# Side-chain chemistry at a minibinder interface with an Alba-like protein

A surface built from a helix, neighbouring strands and loops poses a mixed chemical problem. A binder must cover its nonpolar side chains without crowding them, while leaving nearby hydroxyl, amide and charged groups either paired or exposed to water. Here that surface belongs to a DNA/RNA-binding protein Alba-like domain-containing protein from Mesangiospermae, and the binder is a 94-residue minibinder that meets it with its second and third helices.

Target sequence: MEVITEGVNSLSIADSSPSNKKKNRIQVSNTKKPLFFYVNLAKRYMQQYNEVELSALGMAIATVVTIAEILKNNGLAVEKKIMTSTVDMREESGGRPVQKAKIEILLGKSEKFGELMAAAAAKDVLDNEEQS

Starting binder sequence: SPEEEVRRLEEELKRLFGEVGELYRAFRAGRGDPEEIKRRMDEIAARLQEAVLRLLQIAPREASRIFAELDPYFSRVEGQLEYVDRKVAEMRAQ

The two are predicted to dock like this:
């Protein structure tokens, strides 16, 4: 019996676009991650880098816009820039070219970001300690 | 008018969510040709993408509010499309 090690192939992270390598960039895909996974990640990046760039292709565009809206409505972020474009895709459509829409949204920390993040952290401590 | 176009696009999004749902249910029930269902769902996904981009182009702030309201439907449709894509790929591999 030949043992073929096909099970470790091609989980290639060969999404090698330079923009995908930025420290403060979140590429939202059609993954199964919950909405607030991205919201919390964006908060962390704004805390670390003062800004976060959200990007998405295709249907995930609506999700990126929703993430940005949540952060703005909560008072945590201000919208600095929105860009839309189209990208040609070949591999995922079985060799036929397919154009996909792309969005990039740049969010910055609001003036109240630190205050709101500190208030949220204090609440978490109280919730973990309160058992009376 | 831009206001009428926004309303038309929002209603189109809602119709397209329903059409994906109908195709998804037919697929799950084994009714019809799976390859044809996938092709039709891919066509609807392209129309959804066009409507999303058009809304962002003509009324970005209103689009943001609409997308937040419709997020559960976008999420459901994405899952339905992914399921059918995966199952058809499995069928082709046999």
């Amino acid at each position: 019996m030949e043992v073929i090690t096909e099970g470790v192939n091609s989980l290639s992270i060969a999404d090698s676009s330079p923009s995908n390598k930025k420290k403060n960039r979140i590429q939202v895909s059609n993954t199964k991650k919950p909405l607030f996974f991205y919201v919390n990640l964006a908060k962390r990046y704004m805390q670390q880098y003062n800004e976060v760039e959200l990007s998405a292709l295709g249907m995930a565009i609506a999700t990126v816009v929703t993430i940005a809206e949540i952060l703005k409505n909560n008072g945590l972020a201000v919208e600095k820039k929105i860009m839309t474009s189209t990208v040609d895709m070949r591999e995922e459509s079985g060799g036929r070219p397919v154009q996909k829409a792309k969005i990039e949204i740049l969010l910055g920390k609001s003036e109240k970001f630190g205050e709101l993040m500190a208030a949220a952290a204090a609440k978490d401590v109280l919730d973990n300690e309160e058992q009376s | 008018s831009p206001e009428e176009e926004v309303r038309r696009l929002e209603e189109e999004l809602k119709r397209l969510f329903g059409e994906v749902g109908e195709l998804y249910r037919a697929f799950r029930a084994g009714r019809g040709d799976p390859e044809e269902i996938k092709r039709r769902m891919d066509e609807i996904a392209a129309r959804l993408q066009e409507a999303v981009l058009r809304l962002l182009q003509i009324a970005p702030r209103e689009a943001s509010r609409i997308f937040a309201e419709l997020d559960p439907y976008f999420s459901r449709v994405e899952g339905q499309l992914e399921y059918v894509d995966r199952k058809v790929a499995e069928m082709r591999a046999q």

All structures and binding outcomes are computed, and none comes from measurement. Each mutant is built on and compared with the template, meaning the best design up to that point. Mutated positions always belong to the binder, and target residues are labelled as such.

## The target helix and adjoining strands

Mutant 1 combines S to H at position 64 with F to L at position 74, both in helix 3. In the template, S64 rests against target E69, and F74 covers target M59 and A62. Predicted binding is reduced. The mutant cannot be placed reliably on the target, so its contacts are unknown. Loss of aromatic coverage could be responsible, but so could the histidine.

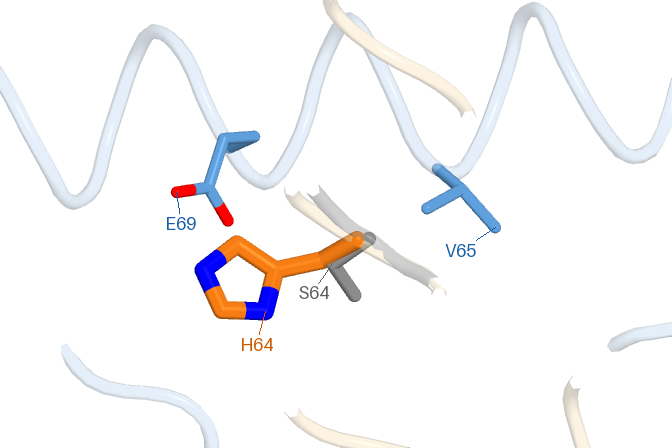
S to H at position 64, overlaid on the template pose, with the old side chain gray, the new one orange, and target V65 and E69 blue. Here and below, any dashes link polar atoms that lie close in one sampled model; the text follows the consensus of the predictions, so the two can differ.

Mutant 2 changes L to F at position 53, where helix 2 meets A101 on a target strand. The modelled interface deteriorates. No dependable binding arrangement emerges, perhaps because a rigid ring fits this surface less well than leucine.

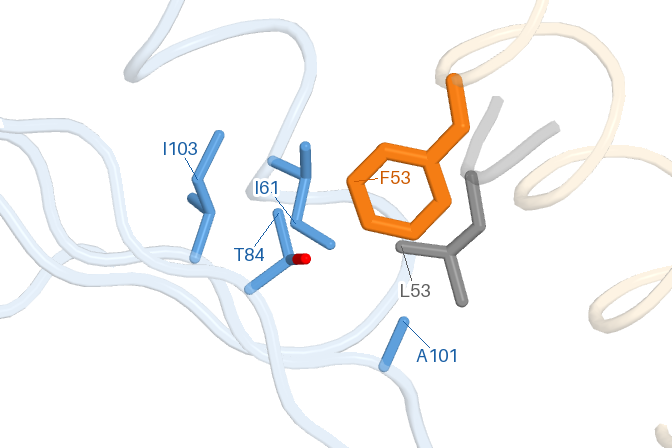
L to F at position 53, with target I61, T84, A101 and I103.

Mutant 3 alters the same contact with target A101 through L to E at position 53. Predicted binding is reduced, and the placement is again uncertain. A carboxylate is costly to bury, and the two substitutions together suggest a preference for a medium-sized aliphatic side chain.

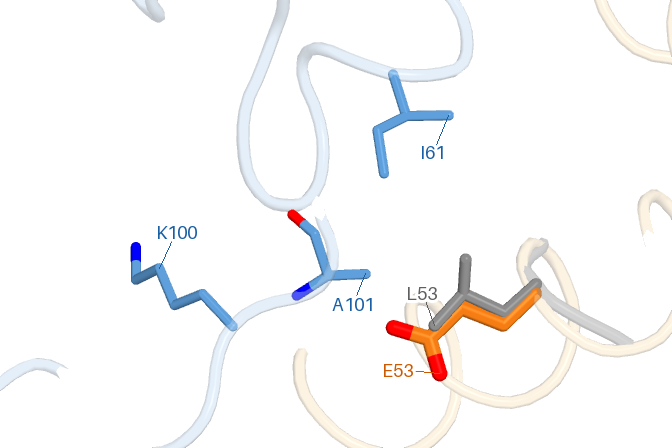
L to E at position 53, overlaid on the template pose, with target I61, K100 and A101.

Mutant 4 carries S to L at position 64, replacing the serine beside target E69. The modelled interface improves, and this mutant becomes the template. L64 lies against target V65 and I82, plausibly bridging helix and strand with nonpolar surface that serine lacks. The binder also shifts: L56 reaches target T84, R61 forms a salt bridge with target E79, F67 exchanges target V65 for I61, and V52 leaves target I61.

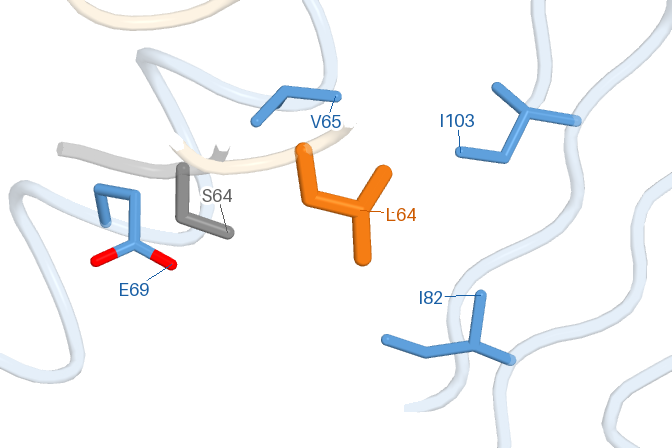
S to L at position 64, with target V65, E69, I82 and I103.

## Polar contacts along helix 3

Mutant 5 pairs R to G at position 61 with D to S at position 71. R61 pairs with target E79, although it sits near the like charge of target K72. D71 contacts target A62 and T66 and hydrogen-bonds to target T63 and T66. Predicted binding is reduced. G61 makes no persistent contact, and S71 keeps only the bond to target T66. The lost polar interactions may outweigh some packing gained elsewhere, and glycine may also loosen the helix.

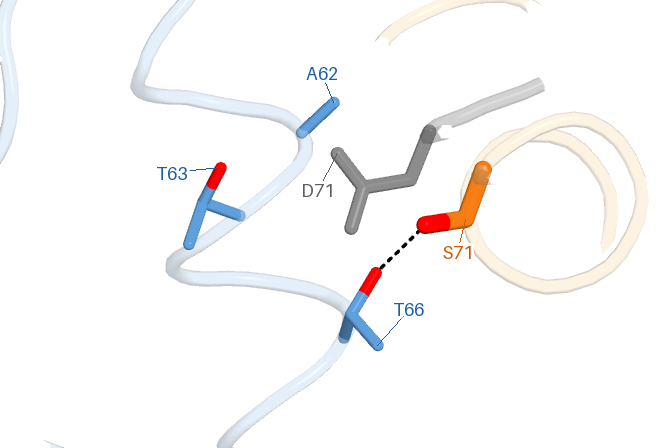
D to S at position 71, with target A62, T63 and T66.

Mutant 6 introduces A to R at position 68, where alanine grazes target V65, T66 and E69. Predicted binding is essentially unchanged, and the template is kept. R68 only brushes target T66 and N73, while Q49 loses its hydrogen bond to the backbone of target A101. The added charge forms no salt bridge, which may be why it brings no benefit.

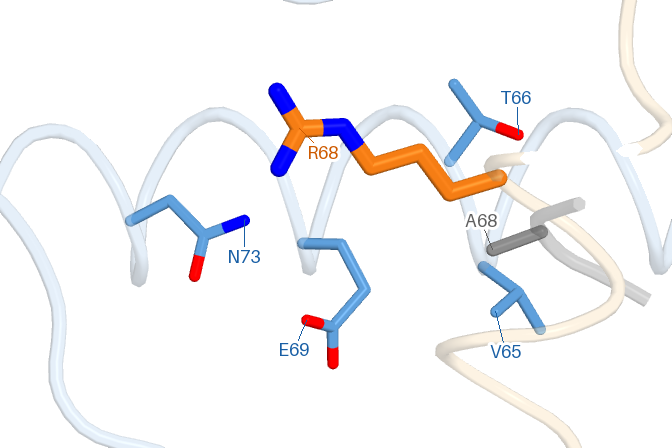
A to R at position 68, with target V65, T66, E69 and N73.

## Helix 2 and the adjacent part of helix 3

Mutant 7 changes L to D at position 56, a helix 2 residue lying against target T84. The modelled interface deteriorates sharply. No reliable complex is obtained, consistent with the cost of replacing nonpolar packing with a short, charged group.

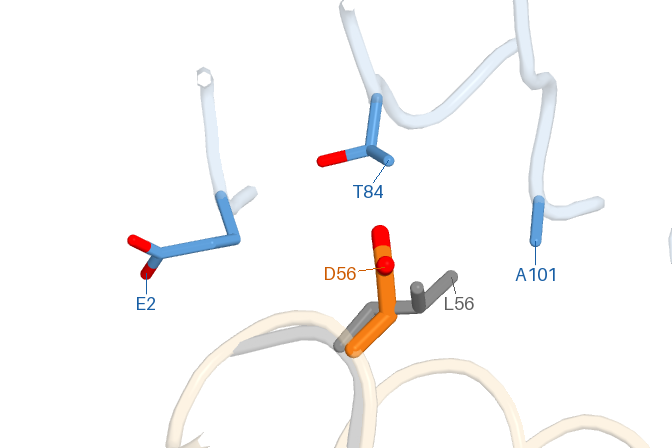
L to D at position 56, overlaid on the template pose, with target E2, T84 and A101.

Mutant 8 joins L to F at position 53 with F to Y at position 67. L53 contacts target A101, and F67 covers target I61 and A62. Predicted binding is greatly reduced, with no trustworthy pose. F53 is already unfavorable alone in the starting design. Burying a tyrosine hydroxyl could add to the penalty, but that effect is not isolated.

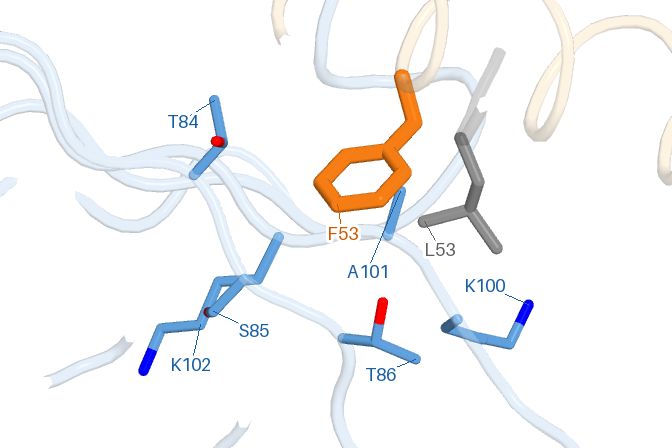
L to F at position 53, with target T84, S85, T86, K100, A101 and K102.

Mutant 9 carries Q to R at position 49 and R to E at position 61. Q49 lies along target K100 and hydrogen-bonds to the backbone of target A101, while R61 pairs with target E79. A large reduction in predicted binding follows, leaving the contacts unresolved. Repulsion is plausible at either site, between R49 and target K100 or between E61 and target E79.

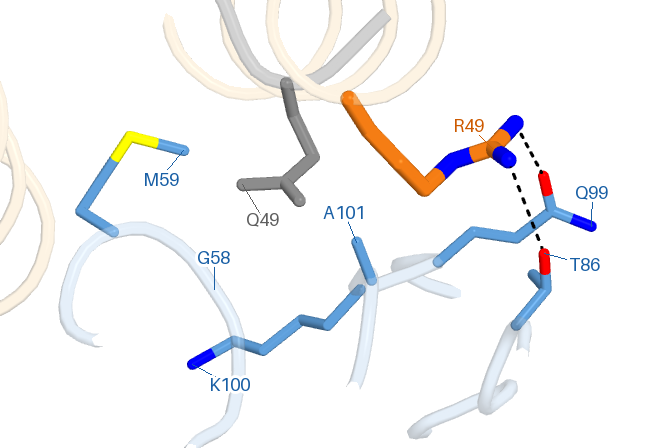
Q to R at position 49, with target G58, M59, T86, Q99, K100 and A101.

Mutant 10 combines L to I at position 48 with V to F at position 52. L48 leans on target M59, and V52 lightly contacts target A101. The modelled interface deteriorates severely, and the binder has no well-defined placement. The ring may crowd the target, although a contribution from I48 cannot be excluded.

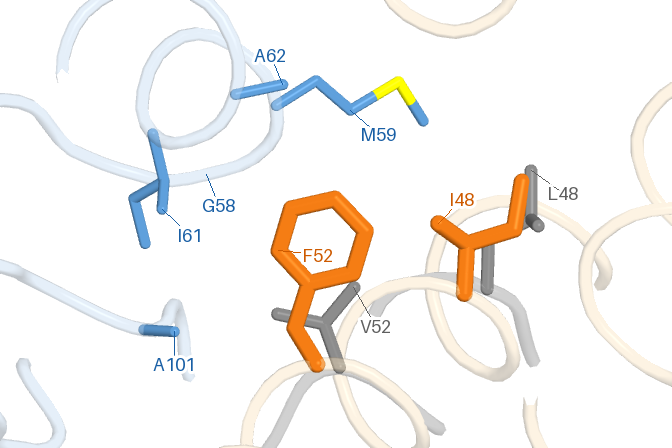
V to F at position 52 and L to I at position 48, with target G58, M59, I61, A62 and A101.

Mutant 11 changes P to F at position 60, a helix 3 residue without a lasting target contact. Predicted binding is strongly reduced, and no dependable pose results. Contacts do not explain this; proline may help set the local backbone geometry.

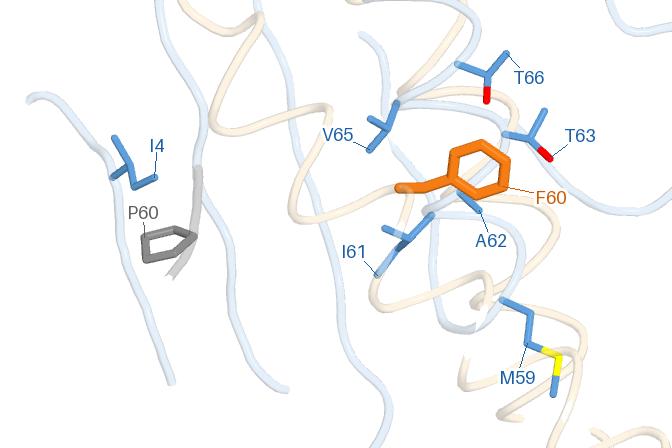
P to F at position 60, overlaid on the template pose, with target residues including I4, I61 and V65.

Mutant 12 pairs V to I at position 52 with G to Q at position 79. V52 skims target A101, while G79, farther along helix 3, has no regular partner. Predicted binding is improved, and both mutations enter the template. I52 lightly touches target G58, M59 and A101, Q79 has no consistent contact, and L81 leaves target M59. Slightly fuller packing or the replacement of a helical glycine could each account for the gain.

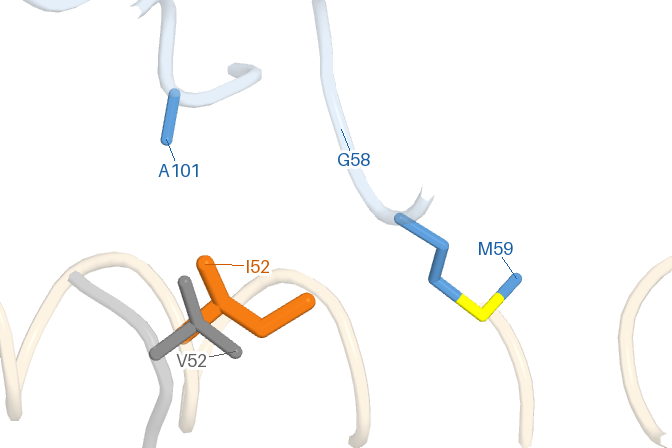
V to I at position 52, with target G58, M59 and A101.

## The target-facing side of helix 3

Mutant 13 introduces R to Y at position 61, replacing the arginine near target E79 and K72. The modelled interface deteriorates. Y61 finds no stable partner, L64 loses its packing against target V65, and E78 loses a hydrogen bond to target N30. As with glycine and glutamate here, the result suggests that the salt bridge is useful despite the nearby lysine.

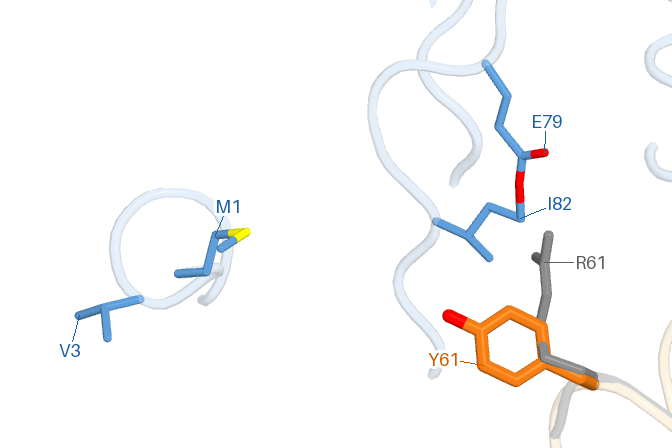
R to Y at position 61, with target M1, V3, E79 and I82.

Mutant 14 combines F to L at position 67 with D to Q at position 71. F67 covers target I61 and A62. D71 contacts target A62 and hydrogen-bonds to target T66 and to both the side chain and backbone of target T63. Predicted binding is greatly improved, making this the new template. L67 sits on target A62, and Q71 lies against target A62 and T63, keeping a hydrogen bond to the latter. L48, A68 and S75 gain packing against target M59, V65 and N30, respectively, and R61 is no longer close to target K72. A smaller hydrophobe and a neutral amide may seat the helix better, but their contributions cannot be separated.

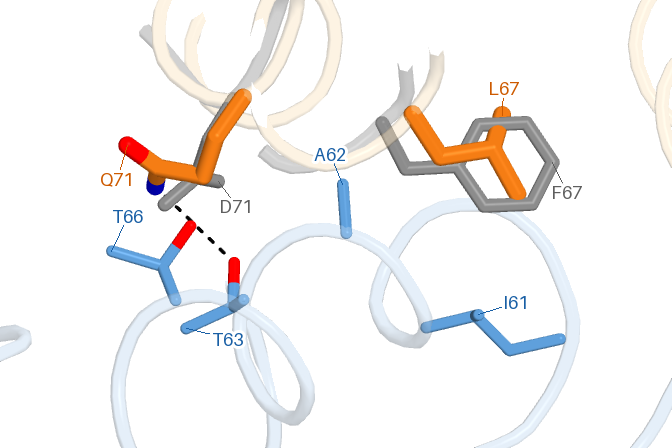
D to Q at position 71 and F to L at position 67, with target I61, A62, T63 and T66.

Mutant 15 carries L to V at position 64 and L to F at position 67. In this template, L64 lightly contacts target I61, V65, I82 and I103, and L67 meets target A62. The modelled interface deteriorates markedly. In a shifted pose, V64 contacts target V65 and E69, F67 covers target A62 and V65, and L53 loses target T86, Q99 and K100. Despite some gains elsewhere, redistributing bulk on helix 3 appears to disturb the fit of helix 2 against the strands.

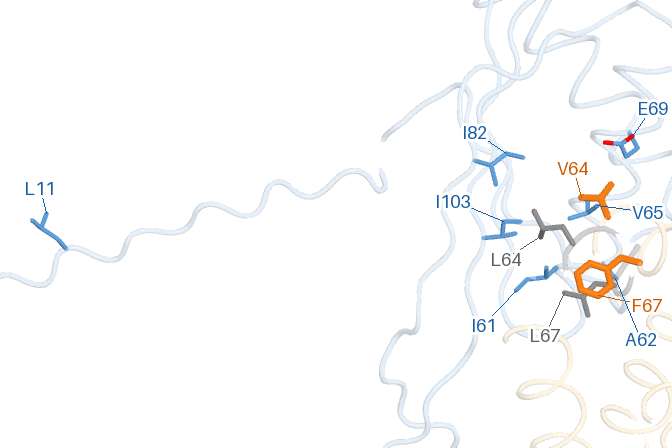
L to V at position 64 and L to F at position 67, with target residues including A62, V65, E69 and I82.

## Contacts around target M59 and K100

Mutant 16 joins Q to M at position 49 with Q to N at position 71. Q49 rests on target K100, and Q71 engages target A62 and T63. Predicted binding is much reduced. M49 contacts target G58, K100 and A101, and N71 still hydrogen-bonds to target T63. However, the binder moves, separating I52 from target M59 and L53 from target T86 and Q99. Either mutation may be making its local contacts at the expense of the wider fit.

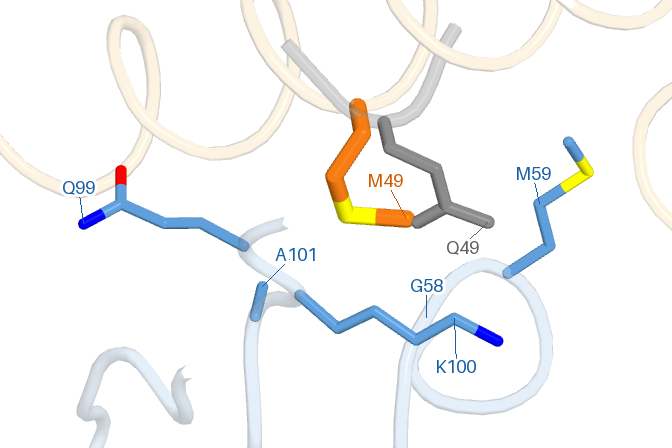
Q to M at position 49, with target G58, M59, Q99, K100 and A101.

Mutant 17 pairs L to A at position 48 with Q to I at position 57, both in helix 2. L48 contacts target M59, whereas Q57 has no persistent partner. Predicted binding is about unchanged, and neither mutation is retained. A48 only grazes target M59, I57 remains unengaged, and E78 loses its packing against target T31. Coverage of target M59 by I52 and F74 may make the leucine dispensable.

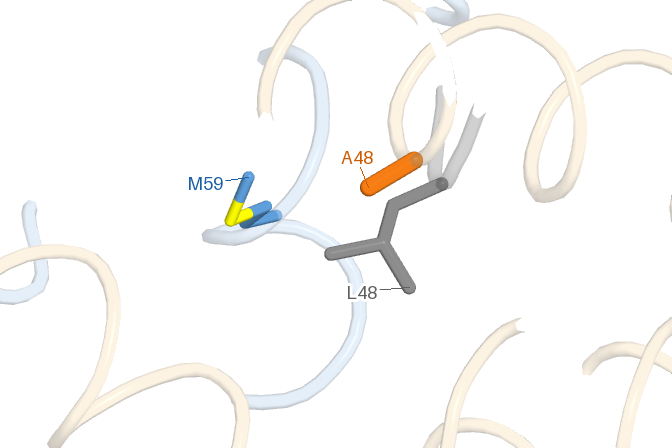
L to A at position 48, with target M59.

## The whole interface

The best design is mutant 14, whose predicted binding is greatly improved over the start and whose interface is modelled with confidence. It carries V to I at position 52, S to L at position 64, F to L at position 67, D to Q at position 71 and G to Q at position 79.

Final binder sequence: SPEEEVRRLEEELKRLFGEVGELYRAFRAGRGDPEEIKRRMDEIAARLQEAILRLLQIAPREALRILAELQPYFSRVEQQLEYVDRKVAEMRAQ

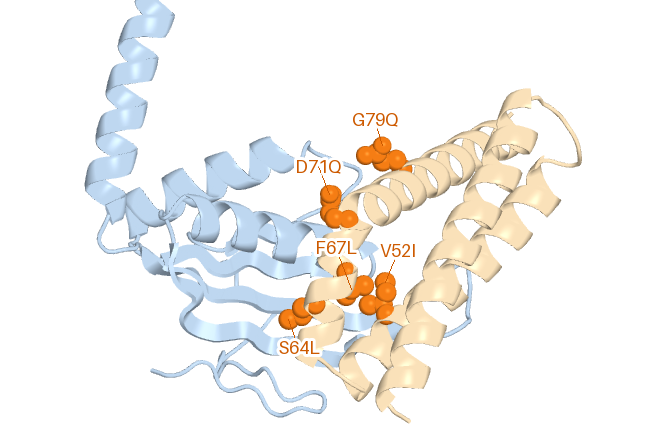
The final complex, with the target pale blue, the binder pale orange and side chains that differ from the start as orange spheres.

The predictions favor medium-sized aliphatic side chains at the centre of the interface: L53 against target T86, Q99, K100 and A101, L64 near target V65 and I82, and L56 near the strands. Single mutations support these three, whereas I52 on target M59, L67 on target A62 and the aromatic F74 on both are supported only by double mutants. Positions 48 and 68 appear more tolerant.

Around this centre, the models favor neutral glutamines at position 49, against target K100, and position 71, bonded to target T63, along with arginine at position 61 and proline at position 60. The polar S75, E78, Q79 and E82 meet the target loop at N30 and T31, with E78 and Q79 supplying hydrogen bonds. The predictions argue against acidic residues at positions 53 and 56, aromatic rings at positions 53, 60 and 61 and, less certainly, rings at positions 52 and 67.